A small alanine sits amid charged glutamates on a helical face of the target, the small subunit of exodeoxyribonuclease 7 from a PVC group bacterium. A loop near the N-terminus lies beside this face.

Target sequence: MGKKNQTAPASFEEALEELEAILREIESGKVSLEDSLVKYERGNFLIQHCRGILNSAEKRIEEITRNADGTTSTAPMQQPSGED

The binder is a 116-residue nanobody, numbered sequentially rather than by an antibody scheme.

Starting sequence: EVQLVESGGGLVQAGGSLGLSCSASGLTSSISSMGWYRQAPGKQREFVARIFPADITRYADTVKGRFTISRDNAKNTVYLQMNSLKPEDTAVYYCSSGAANSPRYWGQGTLVTVSS

Modelled complex:
């Protein structure tokens, strides 16, 4: 049965651990083609989930940096702190 | 709060079989990764088996082929079927939940004694 309704792991760390386990299983050569495809689909889901988390974190960091980076300019009418 | 409760431990003759179970409560009905560990008297705790949501199982070499981990998602319960038991399998068996490097929750353990 296809895994159309995939459940995200409880944490980023658990997602990485499961992805590692999937990769080791596929690389072992002990998995049939059919089982490998199922595990590959789960692996793709986990990769996209992790990328989403990292993208959100990156945007948050970018927002924080943009607020701070307004401080590295030599322009006199910058945000009060004017520093990075 | 998450609680893990093991059951099924006991005394069994060498060559026999015993099934352990671990009920998880306090989770939101989903169990990401569950494992079994054991600690024999005077030894460090060691990995026995783990099951991942992708139906991937992992076993320590010392139990591979004799032990089977499985899970019933509807009951939030993980099982360890132990066959061809040996005296060296005597230990307290612990259920765990969370990442392998840093399990967040542990049960109190269930004693398995295998007599020769």
């Amino acid at each position: 049965m296809g895994k159309k309704n995939q459940t995200a792991p409880a944490s980023f760390e658990e997602a990485l651990e499961e992805l590692e386990a999937i990769l080791r299983e596929i690389e072992s050569g002990k998995v049939s083609l059919e089982d490998s495809l199922v595990k590959y689909e789960r692996g793709n889901f986990l990769i996209q989930h992790c990328r989403g988390i990292l993208n959100s974190a990156e945007k948050r960091i970018e927002e924080i940096t943009r607020n701070a980076d307004g401080t590295t300019s030599t322009a006199p009418m910058q945000q009060p702190s004017g520093e990075d | 709060e998450v609680q893990l409760v093991e059951s099924g431990g006991g005394l069994v003759q060498a060559g026999g079989s015993l099934g352990l179970s671990c009920s998880a409560s306090g989770l939101t009905s989903s169990i990401s990764s569950m494992g079994w560990y054991r600690q024999a008297p005077g030894k460090q705790r060691e990995f026995v088996a783990r099951i991942f949501p992708a139906d991937i199982t992992r076993y320590a070499d010392t139990v591979k082929g004799r032990f089977t981990i499985s899970r019933d998602n509807a009951k939030n319960t993980v099982y360890l079927q132990m066959n061809s038991l040996k005296p060296e399998d005597t230990a307290v068996y612990y259920c765990s939940s969370g990442a392998a490097n840093s399990p967040r929750y542990w049960g109190q353990g269930t004693l398995v004694t295998v007599s020769s």

Every structure and binding outcome here is predicted, and none is measured. Each candidate is compared with the parent, the best design so far. Substitutions are always in the binder, and target residues are labelled as such.

## Candidate 1: CDR2 and CDR3

P53→R/R58→Y/A99→T moves a positive charge within CDR2 and adds a hydroxyl to CDR3. The starting design has no reliable placement, so the old residues have no assignable contacts. The candidate ranks worse. It too lacks a dependable pose, leaving the result unexplained.

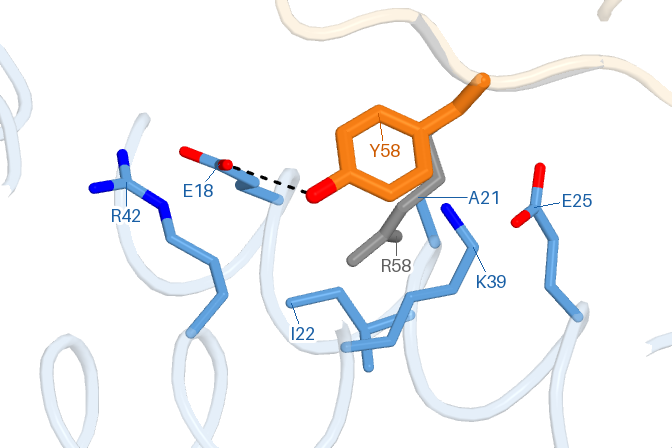
R58→Y near target A21, I22 and E25, with the old binder laid onto the new pose, the old side chain gray, the new one orange and the target blue. Throughout, dashed lines are the polar contacts of just the one model drawn; only those that persist from model to model count as bonds in the text.

## Candidate 2: position 100

A100→S adds a hydroxyl to a CDR3 residue with no assignable partner. Predicted affinity rises, and this becomes the parent. A pose emerges in which S100 hydrogen-bonds to target E17 through both backbone and side chain. A small donor suits a carboxylate and plausibly helps settle the binder.

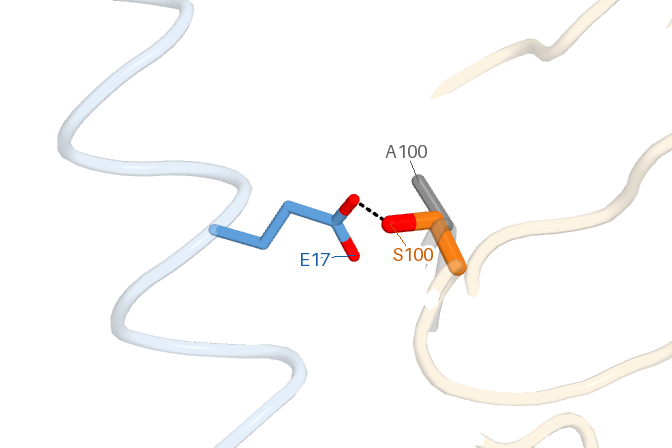
A100→S beside target E17.

## Candidate 3: all three loops

In the parent of S29→T/R58→Q/G98→K, S29 grazes target T7 and G98 grazes target E14. R58 rests on target A21, near the like charge of target R24. By the model, the candidate is less likely to bind. The pose becomes uncertain, so removing a possible repulsion is not enough in this combination.

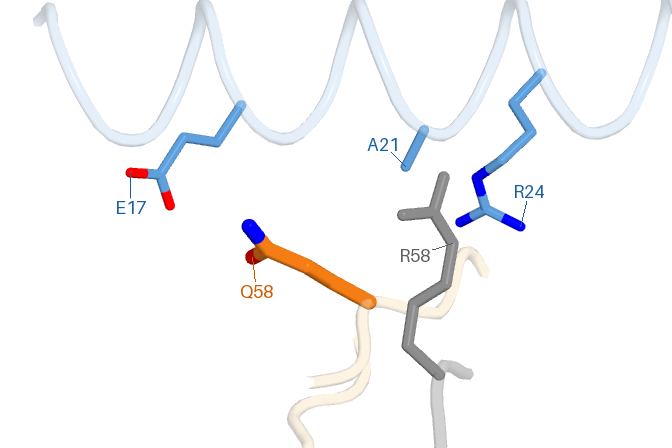
R58→Q with target E17, A21 and R24.

## Candidate 4: position 56

I56→A trims a CDR2 side chain lying against target A21, I22, E25 and K39. It ranks better and is carried forward.

A56 keeps only the nonpolar pair, A21 and I22, and the binder shifts. P53 and A54 leave target E18 for target R42, and the A54 backbone bonds to target K39, while S33 loses its backbone bond to target E14. The methyl group probably lets CDR2 settle where isoleucine cannot.

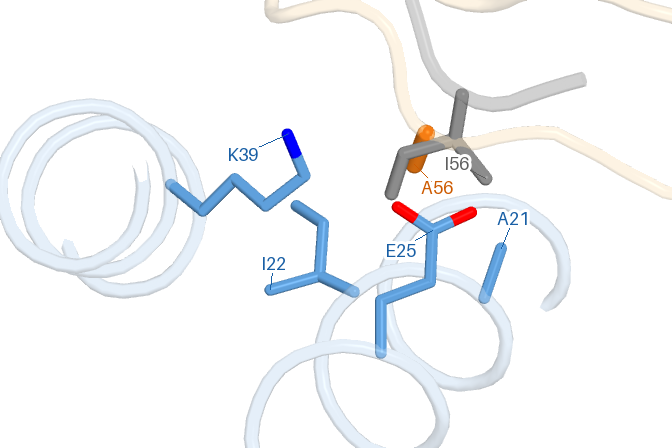
I56→A with target A21, I22, E25 and K39.

## Candidate 5: position 54

A54→P alters the CDR2 residue that rests on target R42 and bonds through its backbone to target K39. Predicted affinity falls sharply, and no reliable pose remains. Proline restricts backbone angles and lacks an amide hydrogen, so it may disrupt the turn that makes these contacts.

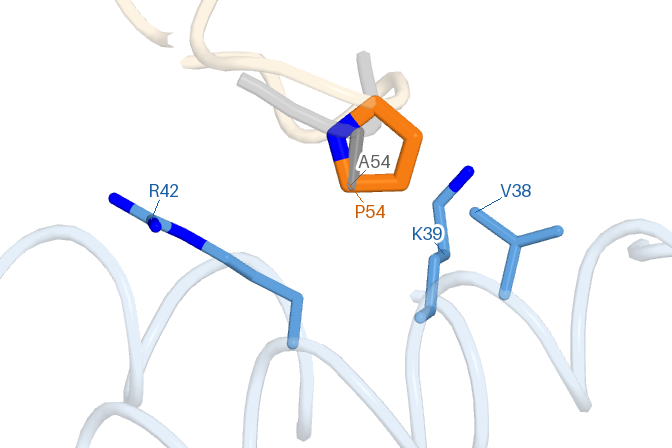
A54→P laid onto the parent's pose, with target V38, K39 and R42.

## Candidate 6: CDR1 and CDR2

S33→M/P53→Q/T57→S replaces a light contact with target E14, packing on target R42, and two kinds of hydrogen bond to target E25, respectively. The set is predicted to be very harmful. The model cannot place the binder with confidence. Serine retains the hydroxyl of T57, but these three effects cannot be separated.

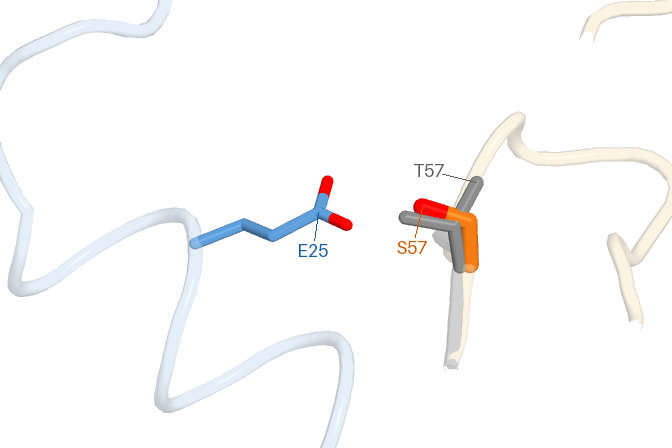
T57→S laid onto the parent's pose, beside target E25.

## Candidate 7: position 52

F52→N removes a CDR2 aromatic ring spread across target E17, E18 and A21. This ranks far worse, with no dependable pose. Glutamates have nonpolar stems, and together with alanine they offer a surface that a ring can cover. Asparagine is probably too small and polar to do so.

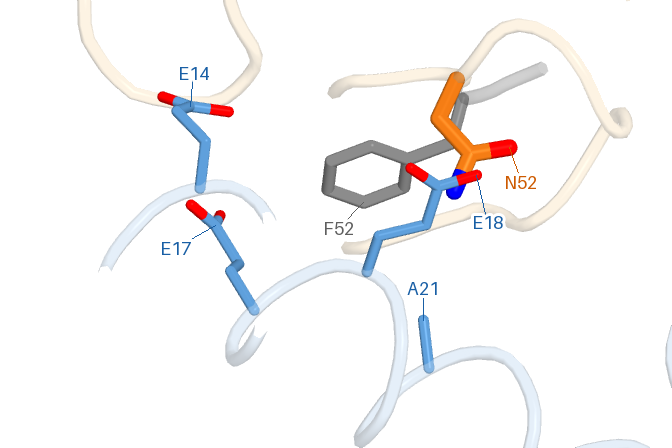
F52→N laid onto the parent's pose, with target E14, E17, E18 and A21.

## Candidate 8: CDR1 and CDR3

For I31→L/S33→Y/N101→A, the old contacts are sparse: I31 brushes target T7, S33 brushes target E14, and N101 has no steady partner. The ranking is about the same, so the parent stays.

Y33 and A101 both pack against and hydrogen-bond to target E14, while L31 makes no lasting contact. S32 gains target T7 and R50 forms a salt bridge with target E17, but S100 loses its bonds to both glutamates. Gains and losses appear to cancel.

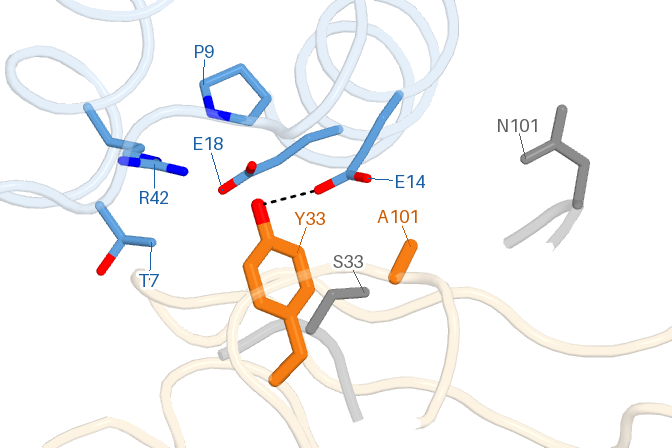
S33→Y and N101→A with target T7, P9, E14 and E18.

## Candidate 9: position 56

A56→R puts a long, charged side chain where a methyl meets target A21 and I22. The model finds binding much less likely and gives no trustworthy pose. Although glutamates are nearby, arginine probably cannot fit this close nonpolar contact.

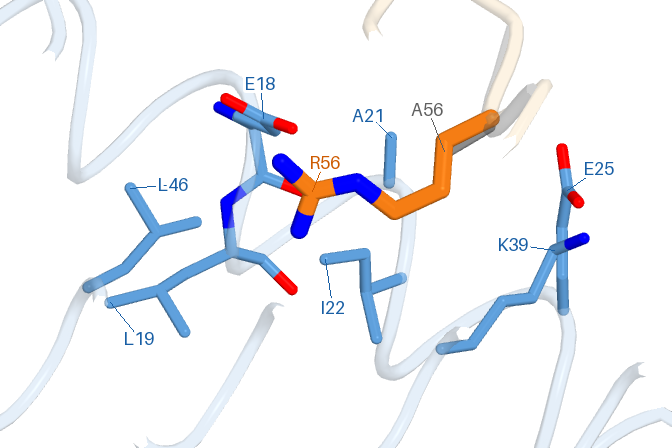
A56→R laid onto the parent's pose, with target A21, I22, E25 and K39.

## Candidate 10: position 53

P53→I exchanges the CDR2 proline packed on target R42 for a branched side chain. Predicted affinity falls. I53 still packs there, but S100 in CDR3 loses a backbone bond to target E14. Proline may matter for the loop shape it imposes as well as for its contact.

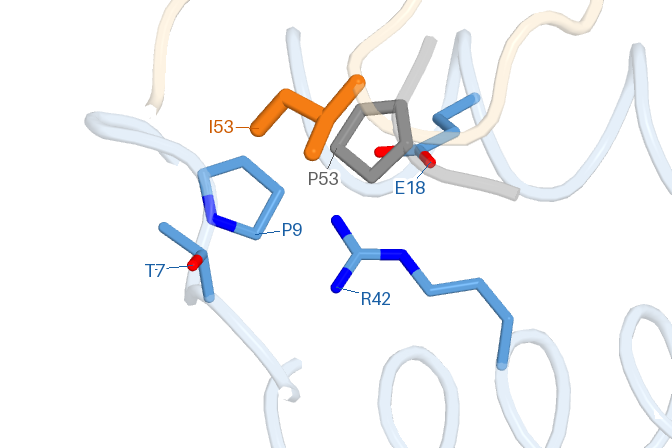
P53→I with target E18 and R42.

## Candidate 11: position 56

A56→V adds two methyl groups to the residue touching target A21 and I22. The candidate ranks far worse.

V56 also reaches target E25 and K39, as isoleucine did, and P53 and A54 slide back to target E18. The binder loses P53 packing on target R42 and the backbone bonds from A54 to target K39 and T57 to target E25. Even modest bulk seems to displace the loop, so touching more residues need not help.

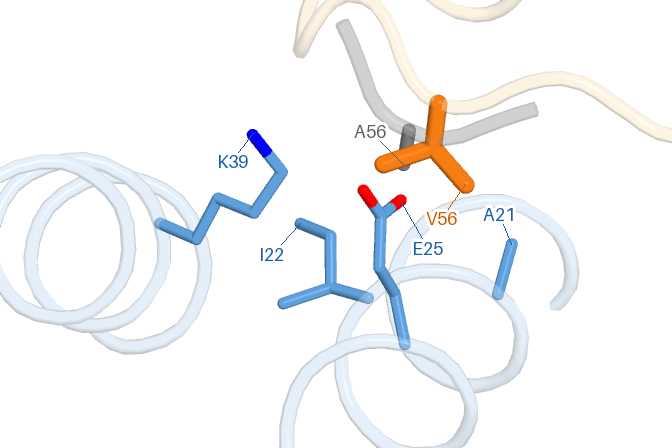
A56→V with target A21, I22, E25 and K39.

## Candidate 12: position 33

S33→H enlarges a CDR1 residue that only skims target E14. It is predicted to be very harmful, and the placement becomes unreliable. Size alone is a poor explanation, since tyrosine is accommodated here in candidate 8, albeit with other substitutions. The contacts leave the cause open.

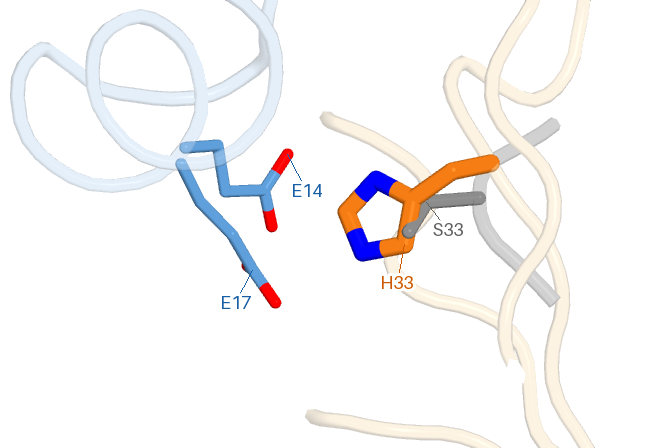
S33→H with target E14 and E17.

## Candidate 13: CDR1 and CDR2

S33→Y/F52→R/A56→Y changes the light contact with target E14, the ring over target E17, E18 and A21, and the methyl against target A21 and I22. Predicted affinity drops steeply, and no convincing pose survives. Losing F52 and enlarging A56 both echo earlier losses, though neither is isolated here.

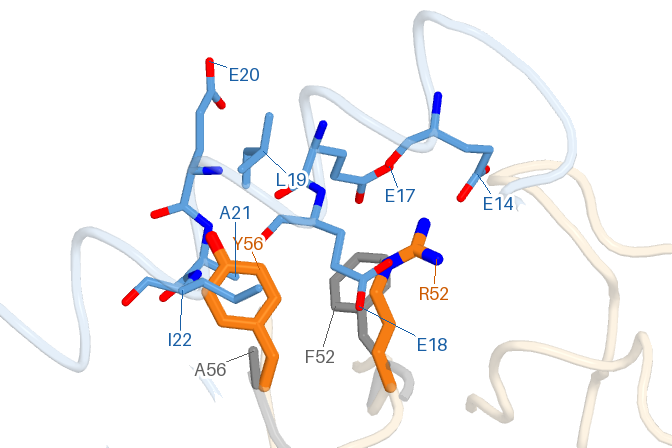
A56→Y and F52→R laid onto the parent's pose, with target E17, E18, A21 and I22.

## Candidate 14: position 103

P103→N replaces a CDR3 proline with no steady target contact. By the model, this candidate is more likely to bind, and it becomes the parent.

N103 has no steady partner either. However, S32 now packs on target P9 and hydrogen-bonds to target E14 and the target A10 backbone, while S100 gives up its bonds to target E14 and E17. The effect seems indirect, perhaps because CDR3 relaxes and lets CDR1 engage.

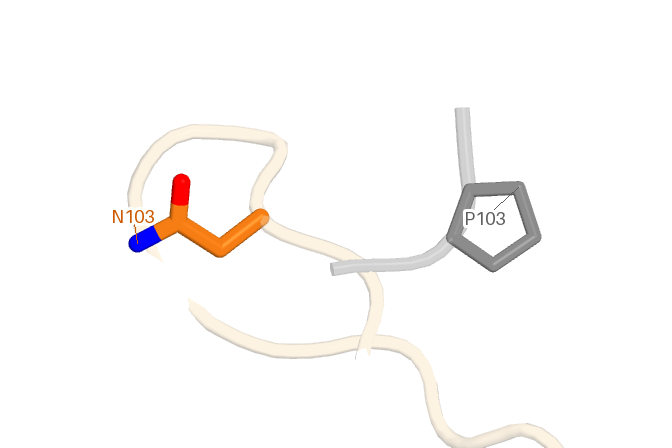
P103→N with the old binder laid onto the new pose and no target residue close enough to draw.

## Candidate 15: all three loops

In the parent of M34→I/R58→K/A99→V, M34 has no lasting contact and A99 brushes target A10. R58 by now packs on target E17 and forms a salt bridge with it. The candidate ranks better, and all three substitutions are kept.

K58 preserves the salt bridge, while I34 and V99 touch no more than their predecessors. Elsewhere, the S29 backbone bonds to target T7 and S100 to the target A8 backbone. A closer fit to the N-terminal loop may explain the gain, but no single substitution can be credited.

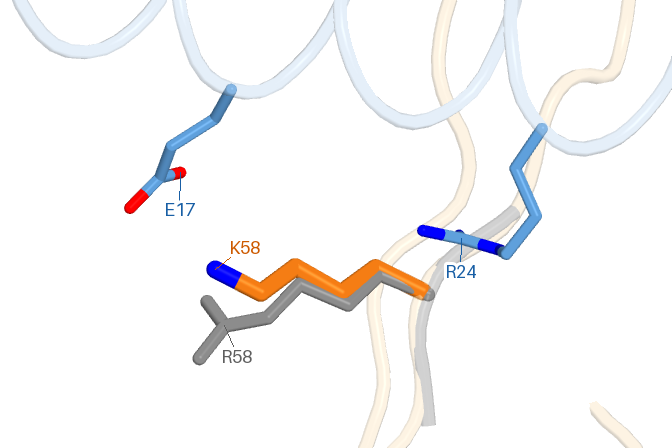
R58→K with target E17 and R24.

## Candidate 16: position 102

S102→G strips the side chain from a CDR3 residue grazing target A10. The substitution is predicted to be harmless but no improvement, and it is not kept. G102 still grazes A10, though F52 loses its packing on target A21. The serine side chain apparently contributes little.

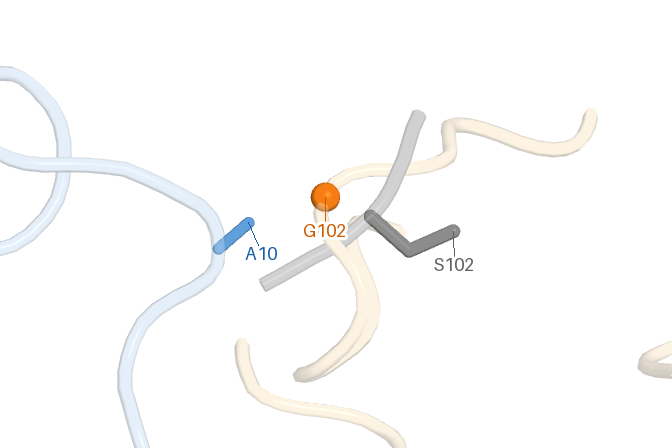
S102→G beside target A10.

## Candidate 17: position 55

D55→G removes a CDR2 carboxylate that lightly touches target E25 and K39. Predicted affinity falls a long way.

G55 brushes only E25, and the binder shifts. S33 and V99 gain contacts with target E14, but S29 and S32 lose their hold on target T7, P9 and A10. Aspartate may steady the CDR2 turn or complement the nearby lysine, doing more than its slight contacts suggest.

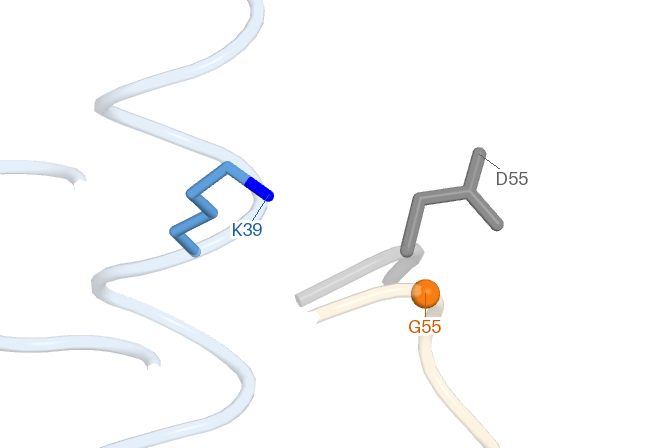
D55→G beside target K39.

## Candidate 18: position 98

G98→S adds a hydroxyl where CDR3 skims target A10 and E14. The ranking is essentially unchanged, and the parent stays. S98 hydrogen-bonds to target E14, but R104 loses its salt bridge to that residue. One partner probably just replaces another.

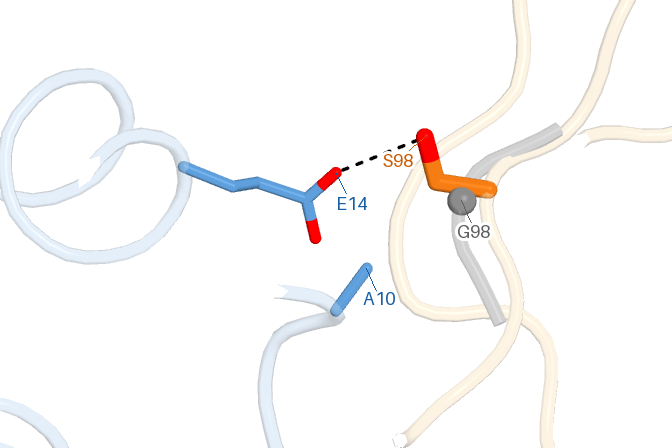
G98→S with target A10 and E14.

## What the target asks of a binder

The best design is candidate 15, carrying M34→I/I56→A/R58→K/A99→V/A100→S/P103→N. It ranks far better than the start, and its predicted interface is moderately confident.

Final sequence: EVQLVESGGGLVQAGGSLGLSCSASGLTSSISSIGWYRQAPGKQREFVARIFPADATKYADTVKGRFTISRDNAKNTVYLQMNSLKPEDTAVYYCSSGVSNSNRYWGQGTLVTVSS

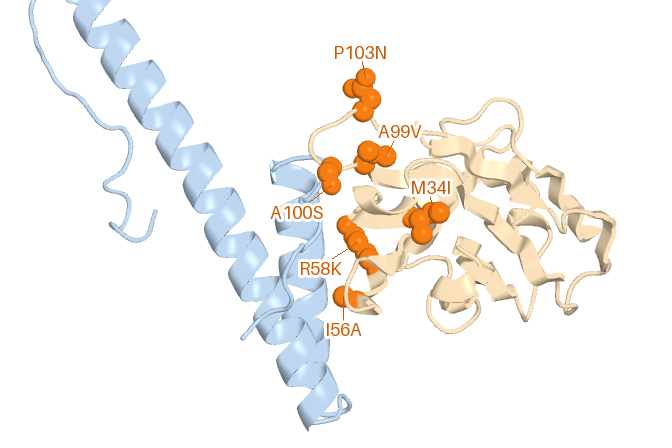
The final complex, with the target pale blue, the binder pale orange and side chains that differ from the start as orange spheres.

The predictions favor a compact CDR2 against the helices. F52 supplies an aromatic cover for target E17, E18 and A21, and position 56 suits alanine against target A21 and I22. P53 and A54 meet target R42, with A54 also bonding to target K39. D55 appears to support this arrangement, and T57 hydrogen-bonds to target R24 and E25.

Around that core, the modelled glutamates take positive charges and hydroxyls: R50 and K58 pair with target E17, while R104, S32 and S33 meet target E14. Small polar residues, S29, S32, S100 and N101, hold the target loop from T7 to A10, largely through its backbone.

The predictions argue against bulk at 56, losing the ring at 52, isoleucine at 53, proline at 54, glycine at 55 and histidine at 33. They also give no reward for extra bonds to target E14 that come at the cost of existing ones.